# Substitutions in a minibinder against a Roadblock/LAMTOR2 domain

Target, a Roadblock/LAMTOR2 domain-containing protein from Rhodobacterales: MSIVEKLDSLRAAAPGCSLAAFGDLNTRLVLRTSAARPWPQERLDELCMQAARCFASADSPGVAEHFLEEGARIDQAILLEPSEVRLFLRAPEEESDLLCVVCHSVGDFERVERLARDTVRIL

Starting minibinder, 91 residues: QEITFILILRTPSGDTYIIYNGKHIQIRNPDYFSEEDEEALEAIIKELGSHGIMRKILRRLLRRLRRRRRRAEGDEEEEEEEEEEEEEEED

Predicted complex (target, then binder):
């Protein structure tokens, strides 16, 4: 399956999610998308930058100390906003590989999380 | 509330850190959900009022953490009844 086909499958299994995107945290670029309506590139760039900022929050002193005991690499950030949830996942084998999922409605967010995690492993 | 958001950071093992309005909630063991963590999460949910998807996701997280605690105590089978909440009271 192509990357776009894998993103399409994720959205098909998660009908409240309007965008699934594969990107690179180092370059801050979204490389492939699956969307209900096309997103302008500027909006995709903002999404990728937002993901980077969310993961950078882990470097703040209190948060970093919390995760140090795990020897831990934060691989998931969830940004909850009044009208949508944004799920950001880093690939386990390539830290710069990023999956973004944007949902306006979720019946079972835990299921969406599991689907997204399975997807990012095979991108 | 134009810039209100909640950030949840997680590791593959499920170690969790929640940030909201300068409040920090650390959930290190989801199978043993402490009363302190429960009270903190309940306070956030109360503060959100009728913020649709944010409140829905946090209420589901709280319900899941309570269910995991009950299962760790050797009780109840899984029963999944989804409460449906629509977005309400928008400006």

The binder's first strand pairs with the target strand spanning Asp75 to Glu81. Its second and third strands meet the target around His66 and Phe67, and its second helix covers target Leu80, Val85, Val106 and Phe109.

All structures and binding changes here are computed, not measured. Each mutant is built on and compared with the template, the best design so far. Substituted residues are the binder's, and their contact partners are the target's.

## The paired strand and second helix

In I6L+R10W, Ile6 starts out paired with Leu80, while Arg10 makes backbone hydrogen bonds to Asp75 and Gln76 and a salt bridge to Glu113. Predicted binding versus the template: far weaker. Leu6 keeps its contacts, and Trp10 reaches Ile78 but loses Asp75 and Glu113. Removing the charge pair may contribute, though neither substitution is tested alone.

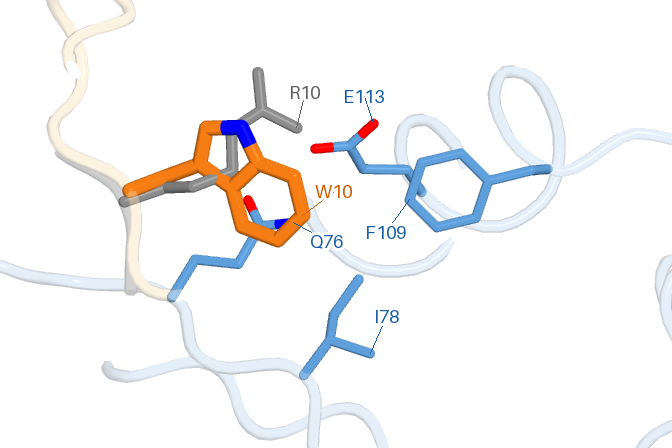
R10W, with the old side chain gray, the new one orange, and target Gln76, Ile78, Phe109 and Glu113 blue. Throughout, dashed lines are the polar contacts of just the one model drawn; some don't hold up in repeat predictions, and the text doesn't count them.

I8N+M54N replaces Ile8, which pairs with Ile78 and touches Leu80, and Met54, which lies against Leu80, Glu81 and Pro82. This mutant is predicted to bind far worse. The binder shifts, losing its backbone bonds to Ile78 and Leu80. Polar amides probably suit this hydrophobic surface poorly.

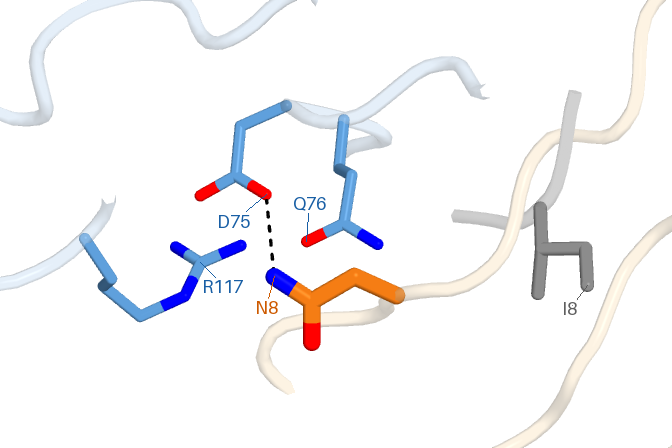
I8N near target Asp75, Gln76 and Arg117, with the old binder laid onto the new pose.

F5R+I53K changes Phe5, on Leu79, and Ile53, on Glu84, Val85, Ser105 and Val106. The resulting binder is a comparable hit to the template in the prediction. Arg5 adds a salt bridge to Glu81 while Lys53 retains only Val106, so gain and loss may cancel.

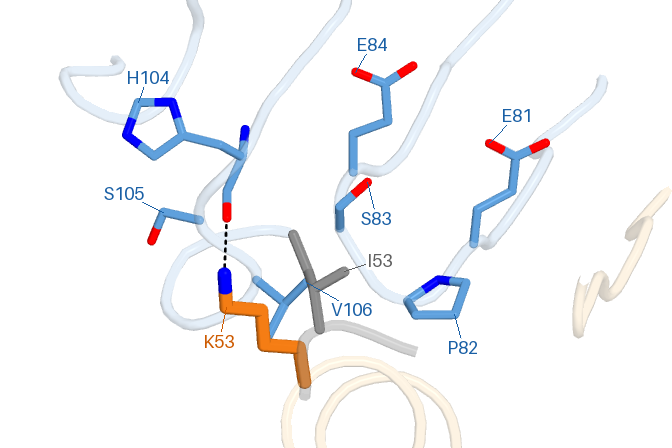
I53K beside target Glu84, Ser105 and Val106.

## The third strand and second helix

Q26R+R64M alters Gln26, against His66, and Arg64, salt-bridged to Glu110. The pair is likely neutral for binding. Arg26 stays on His66 and Met64 only grazes Glu110, suggesting that this bridge is dispensable.

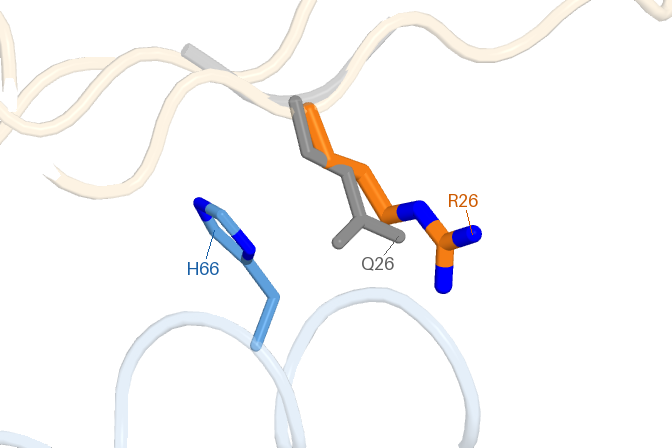
Q26R beside target His66.

Q26R+I57F combines the same substitution at His66 with one at Ile57, which rests on Leu80, Val85, Val106 and Phe109. Relative to the template, it is expected to bind better, and it becomes the new template. Phe57 adds Ile78, binder Arg60 hydrogen-bonds to the backbone of Val106 and Gly107, and Arg26 gains no partner. A longer side chain at 57 may fill the hydrophobic patch better, although its effect is not isolated.

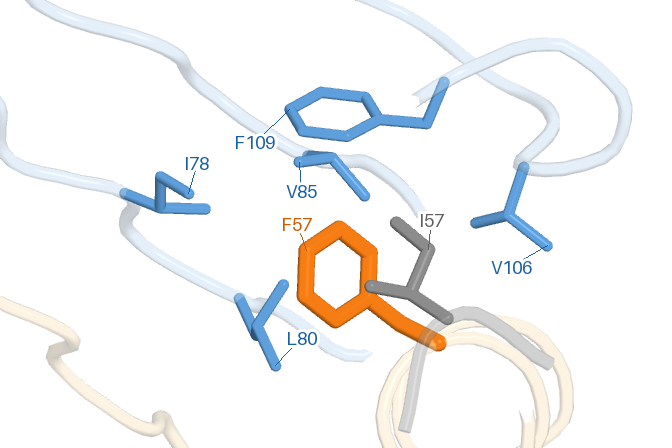
I57F among target Ile78, Leu80, Val85, Val106 and Phe109.

## Around target Leu80

T4Y+F57L changes Thr4, which skims Leu80 through Pro82, and Phe57 in its hydrophobic patch. Set against the template, its computed binding is far worse. Tyr4 remains peripheral, Leu57 falls short of Ile78, and binder Thr16 loses its hydrogen bond to His66. Leucine may fill the patch less well.

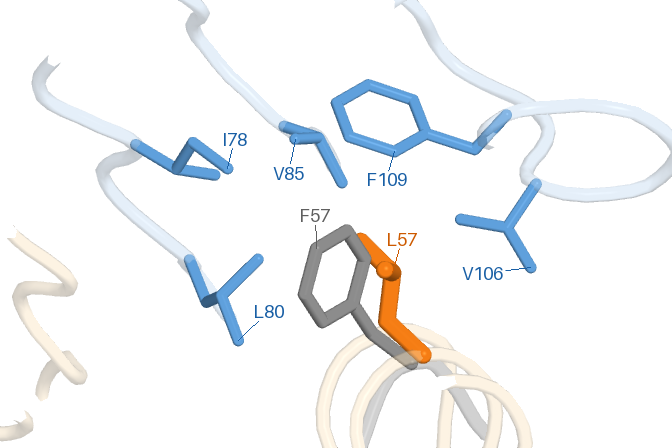
F57L among target Ile78, Leu80, Val85, Val106 and Phe109.

I8L+F57L replaces Ile8, paired with Ile78 and touching Leu80, and Phe57, which contacts both. Modelled binding versus the template: far weaker. Leu8 preserves its contacts, but Leu57 again misses Ile78. The shared F57L is the natural suspect in both large losses.

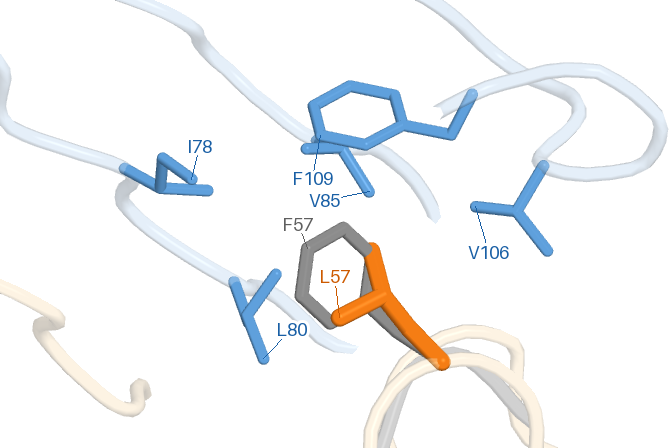
F57L facing target Ile78, Leu80, Val85, Val106 and Phe109.

## The sheet and the helix beside it

L9F+R64M alters Leu9, against Ser57, Phe67, Ile74 and Ala77, and Arg64, bridged to Glu110. The mutant is predicted to bind about as well. Phe9 adds Cys54, Ala58 and Val63, but Met64 leaves the target and binder Arg10 loses its backbone bonds. The extra packing may come at the expense of strand pairing.

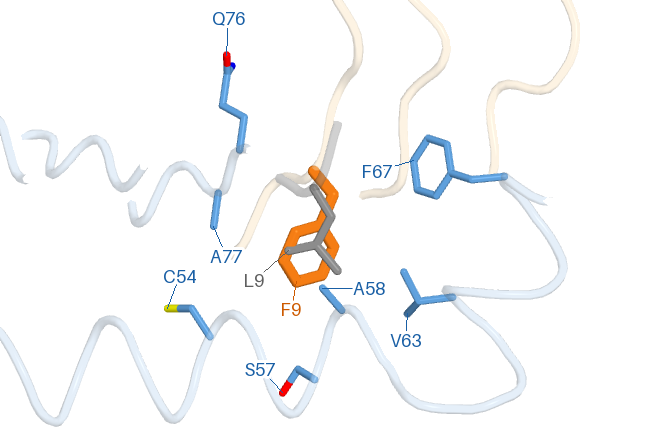
L9F among target Cys54, Ser57, Ala58, Val63, Phe67 and Ala77.

F5Y+T16I changes Phe5, on Leu79, and Thr16, whose backbone hydrogen-bonds to His66. This binder is modelled as a comparable hit. Tyr5 keeps Leu79 and Ile16 makes no lasting contact, so the His66 bond appears expendable.

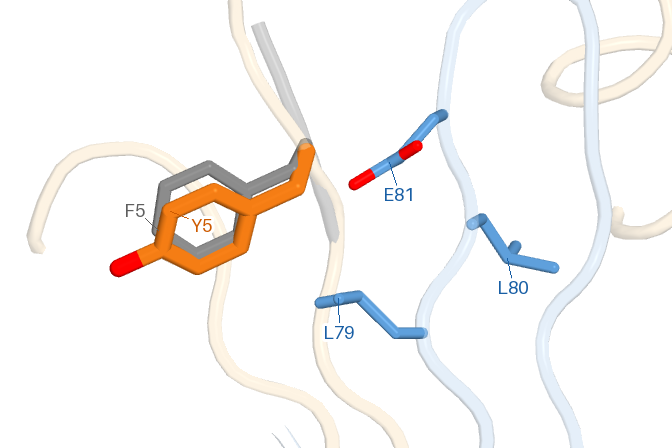
F5Y beside target Leu79, Leu80 and Glu81.

I6F+R60P replaces Ile6, paired with Leu80, and Arg60, bonded to the backbone of Val106 and Gly107. The pair is likely to be highly detrimental to binding. Phe6 stays paired, whereas Pro60 loses both partners. Proline cannot donate those hydrogen bonds and may distort the helix, though Phe6 could also contribute.

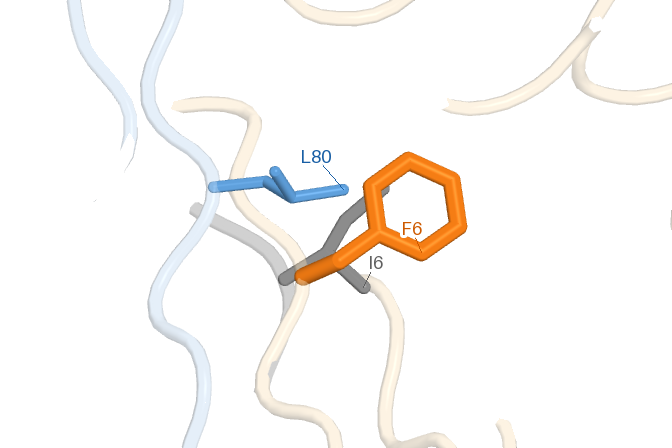
I6F beside target Leu80.

M54L+R64T changes Met54, on Leu80 through Pro82, and Arg64, bridged to Glu110. Relative to the template, it is expected to bind worse. Leu54 keeps the same partners, and Thr64 hydrogen-bonds to Glu110. Since losing the salt bridge is tolerated in other mutants, the contacts do not explain this decline.

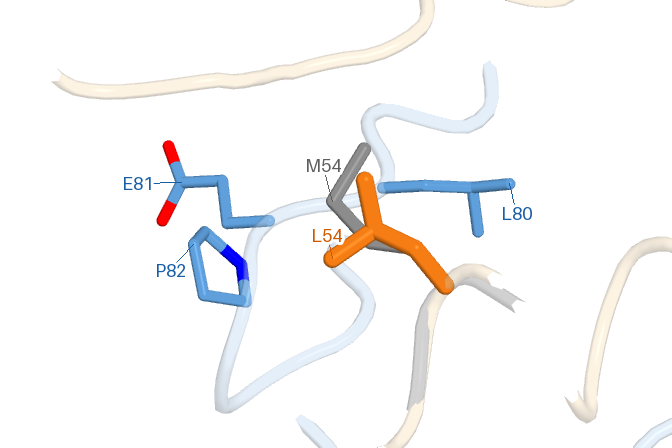
M54L against target Leu80, Glu81 and Pro82.

## The second strand and target Phe67

Y17Q+F57I replaces Tyr17, on Gly62, Val63, His66 and Phe67, and Phe57, in the patch beside Ile78. Its computed binding is judged worse than the template's. Gln17 bonds to the Val63 backbone but gives up Gly62 and His66, and Ile57 lacks Ile78. Reduced packing at either site could be responsible.

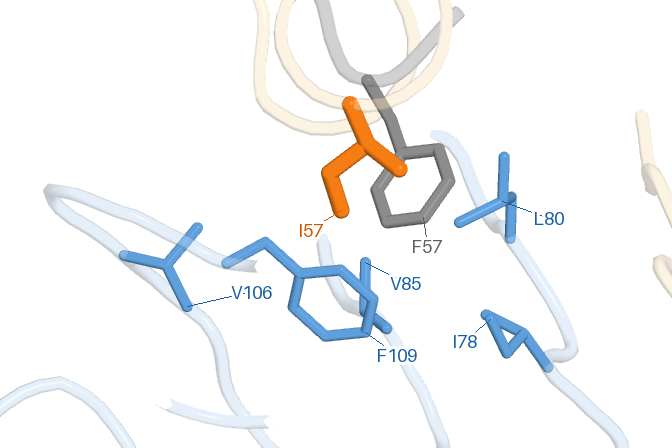
F57I among target Ile78, Leu80, Val85, Val106 and Phe109.

F5Q+D15Q changes Phe5, on Leu79, and Asp15, which touches Phe67 and the similarly charged Glu70. Predicted binding versus the template: stronger, and both substitutions carry forward. Gln5 keeps Leu79 and hydrogen-bonds to Glu81, while Gln15 bonds to the Phe67 backbone. The new bonds and the relief of charge repulsion plausibly help, but their shares cannot be separated.

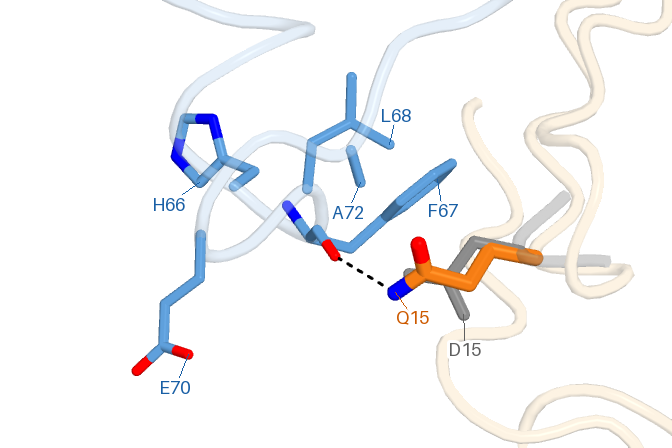
D15Q near target His66, Phe67, Leu68, Glu70 and Ala72.

I6V+I19R alters Ile6, paired with Leu80, and Ile19, which has no regular partner. The mutant is predicted to bind about as well as the new template. Val6 maintains the pairing and Arg19 only brushes Ser57, so a smaller β-branched residue seems adequate at 6.

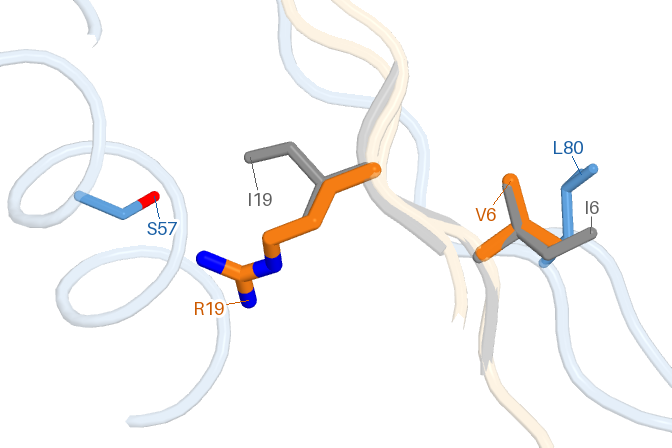
I6V+I19R with target Ser57 and Leu80.

## Along the target's loops

T16V+K56E changes Thr16, now only grazing Phe67, and Lys56, on Val106. This binder is a comparable hit in the model. Both contacts persist despite the charge reversal, presumably because Val106 offers no charge to pair with.

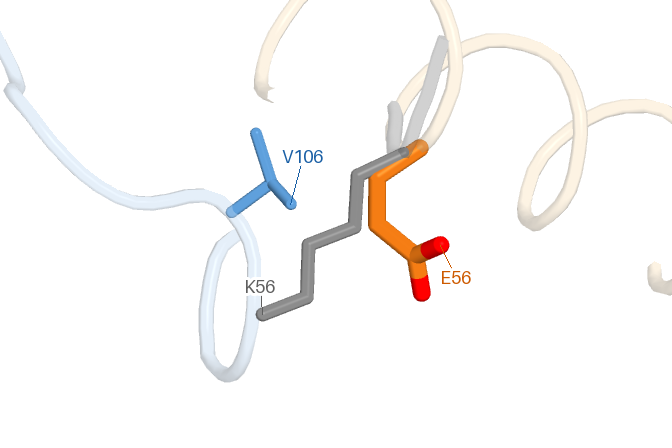
K56E beside target Val106.

P12A+L58I replaces Pro12, on Asp75, and Leu58, on Leu80. The pair is expected to be neutral for binding. Ala12 sits loosely near Arg73, Asp75 and Arg117, and Ile58 retains Leu80. The proline's packing apparently adds little.

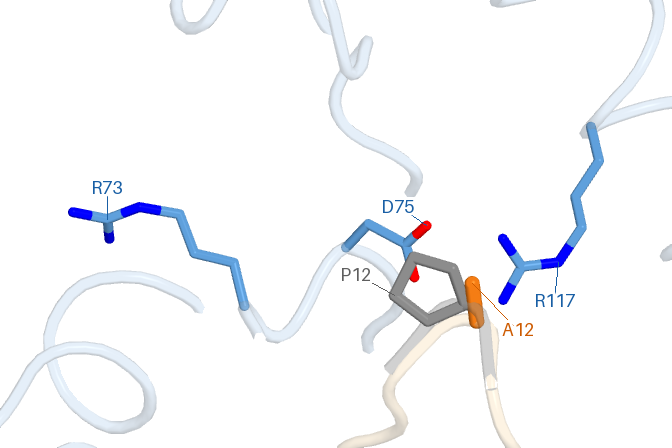
P12A near target Arg73, Asp75 and Arg117.

T11V+Y17F removes the hydroxyls of Thr11, on Arg73 and Ile74, and Tyr17, on Val63 and Phe67. Relative to the template, predicted binding is about the same. Val11 adds Ala72 and Phe17 keeps only Phe67. Neither hydroxyl seems necessary.

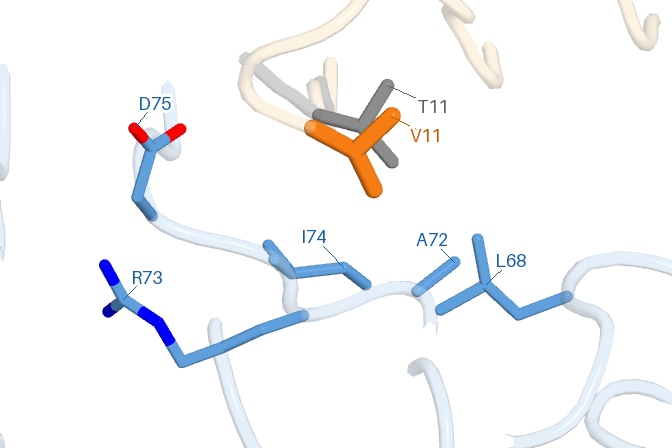
T11V beside target Ala72, Arg73 and Ile74.

R26H+K56D changes Arg26, on His66 and Phe67, and Lys56, on Val106. Compared with the template, its computed binding is equivalent. His26 retains His66 alone and Asp56 scarcely reaches Val106, suggesting that neither position needs a positive charge.

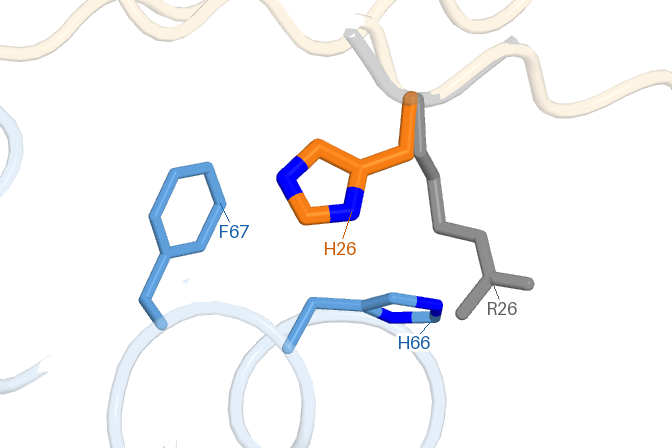
R26H beside target His66 and Phe67.

## Either side of the paired strand

L9I+F57M replaces Leu9, now on Ala58, Ile74 and Ala77, and Phe57, on Ile78, Leu80, Val85, Val106 and Phe109. Predicted binding versus the template: equivalent. Ile9 loses Ala77 and Met57 loses Ile78, while binder Ile53 gains Val85, Ser105 and Val106. Reaching Ile78 is therefore not essential. Long, flexible methionine may fit the patch better than branched leucine or isoleucine, or Ile53 may compensate.

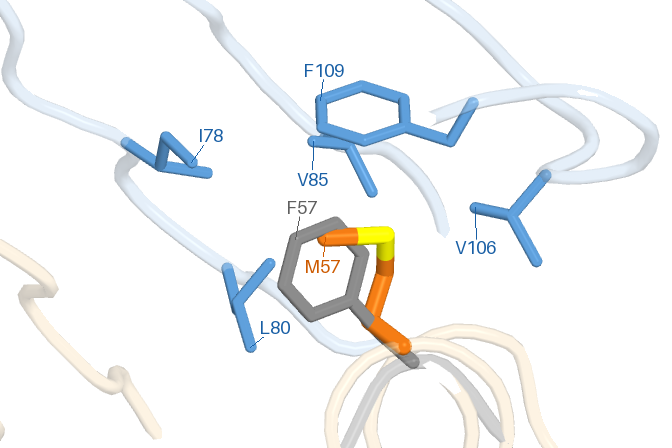
F57M among target Ile78, Leu80, Val85, Val106 and Phe109.

## The whole interface

The best design carries F5Q+D15Q+Q26R+I57F. It is predicted to bind far better than the start, and its interface is modelled with confidence.

Final sequence: QEITQILILRTPSGQTYIIYNGKHIRIRNPDYFSEEDEEALEAIIKELGSHGIMRKFLRRLLRRLRRRRRRAEGDEEEEEEEEEEEEEEED

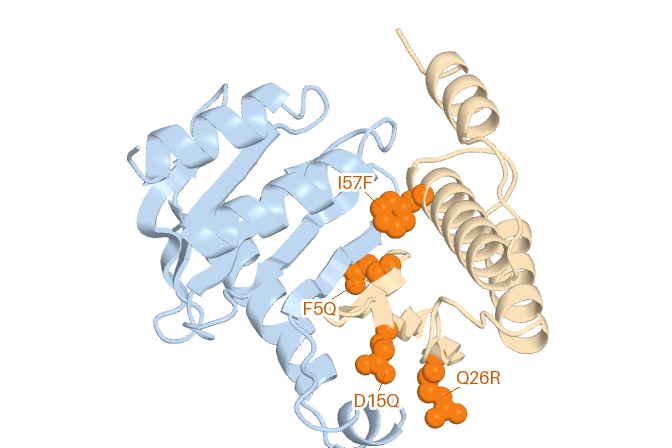
The final complex, with the target pale blue, the binder pale orange and the substituted side chains as orange spheres.

The predictions favor a binder strand, positions 6 to 10, paired with the target's backbone between Asp75 and Leu80. It carries isoleucine or valine at 6, isoleucine at 8, hydrophobic residues at 7 and 9, and arginine at 10 facing target Glu113. On the binder helix, they favor Met54, phenylalanine or possibly methionine at 57, and Arg60 reaching the target's Val106 loop.

At the edges, the predictions favor glutamines at binder positions 5 and 15, tested together, and probably an aromatic ring at 17 against target Phe67. Binder positions 12, 16, 19, 26 and 56 tolerate the substitutions tried.

The changes to avoid, all inferred from paired substitutions, are asparagine at 8 and 54, leucine or isoleucine at 57, proline at 60, tryptophan at 10, and an acidic side chain near target Glu70. Leucine at 54 and leucine or phenylalanine at 6 also remain suspect.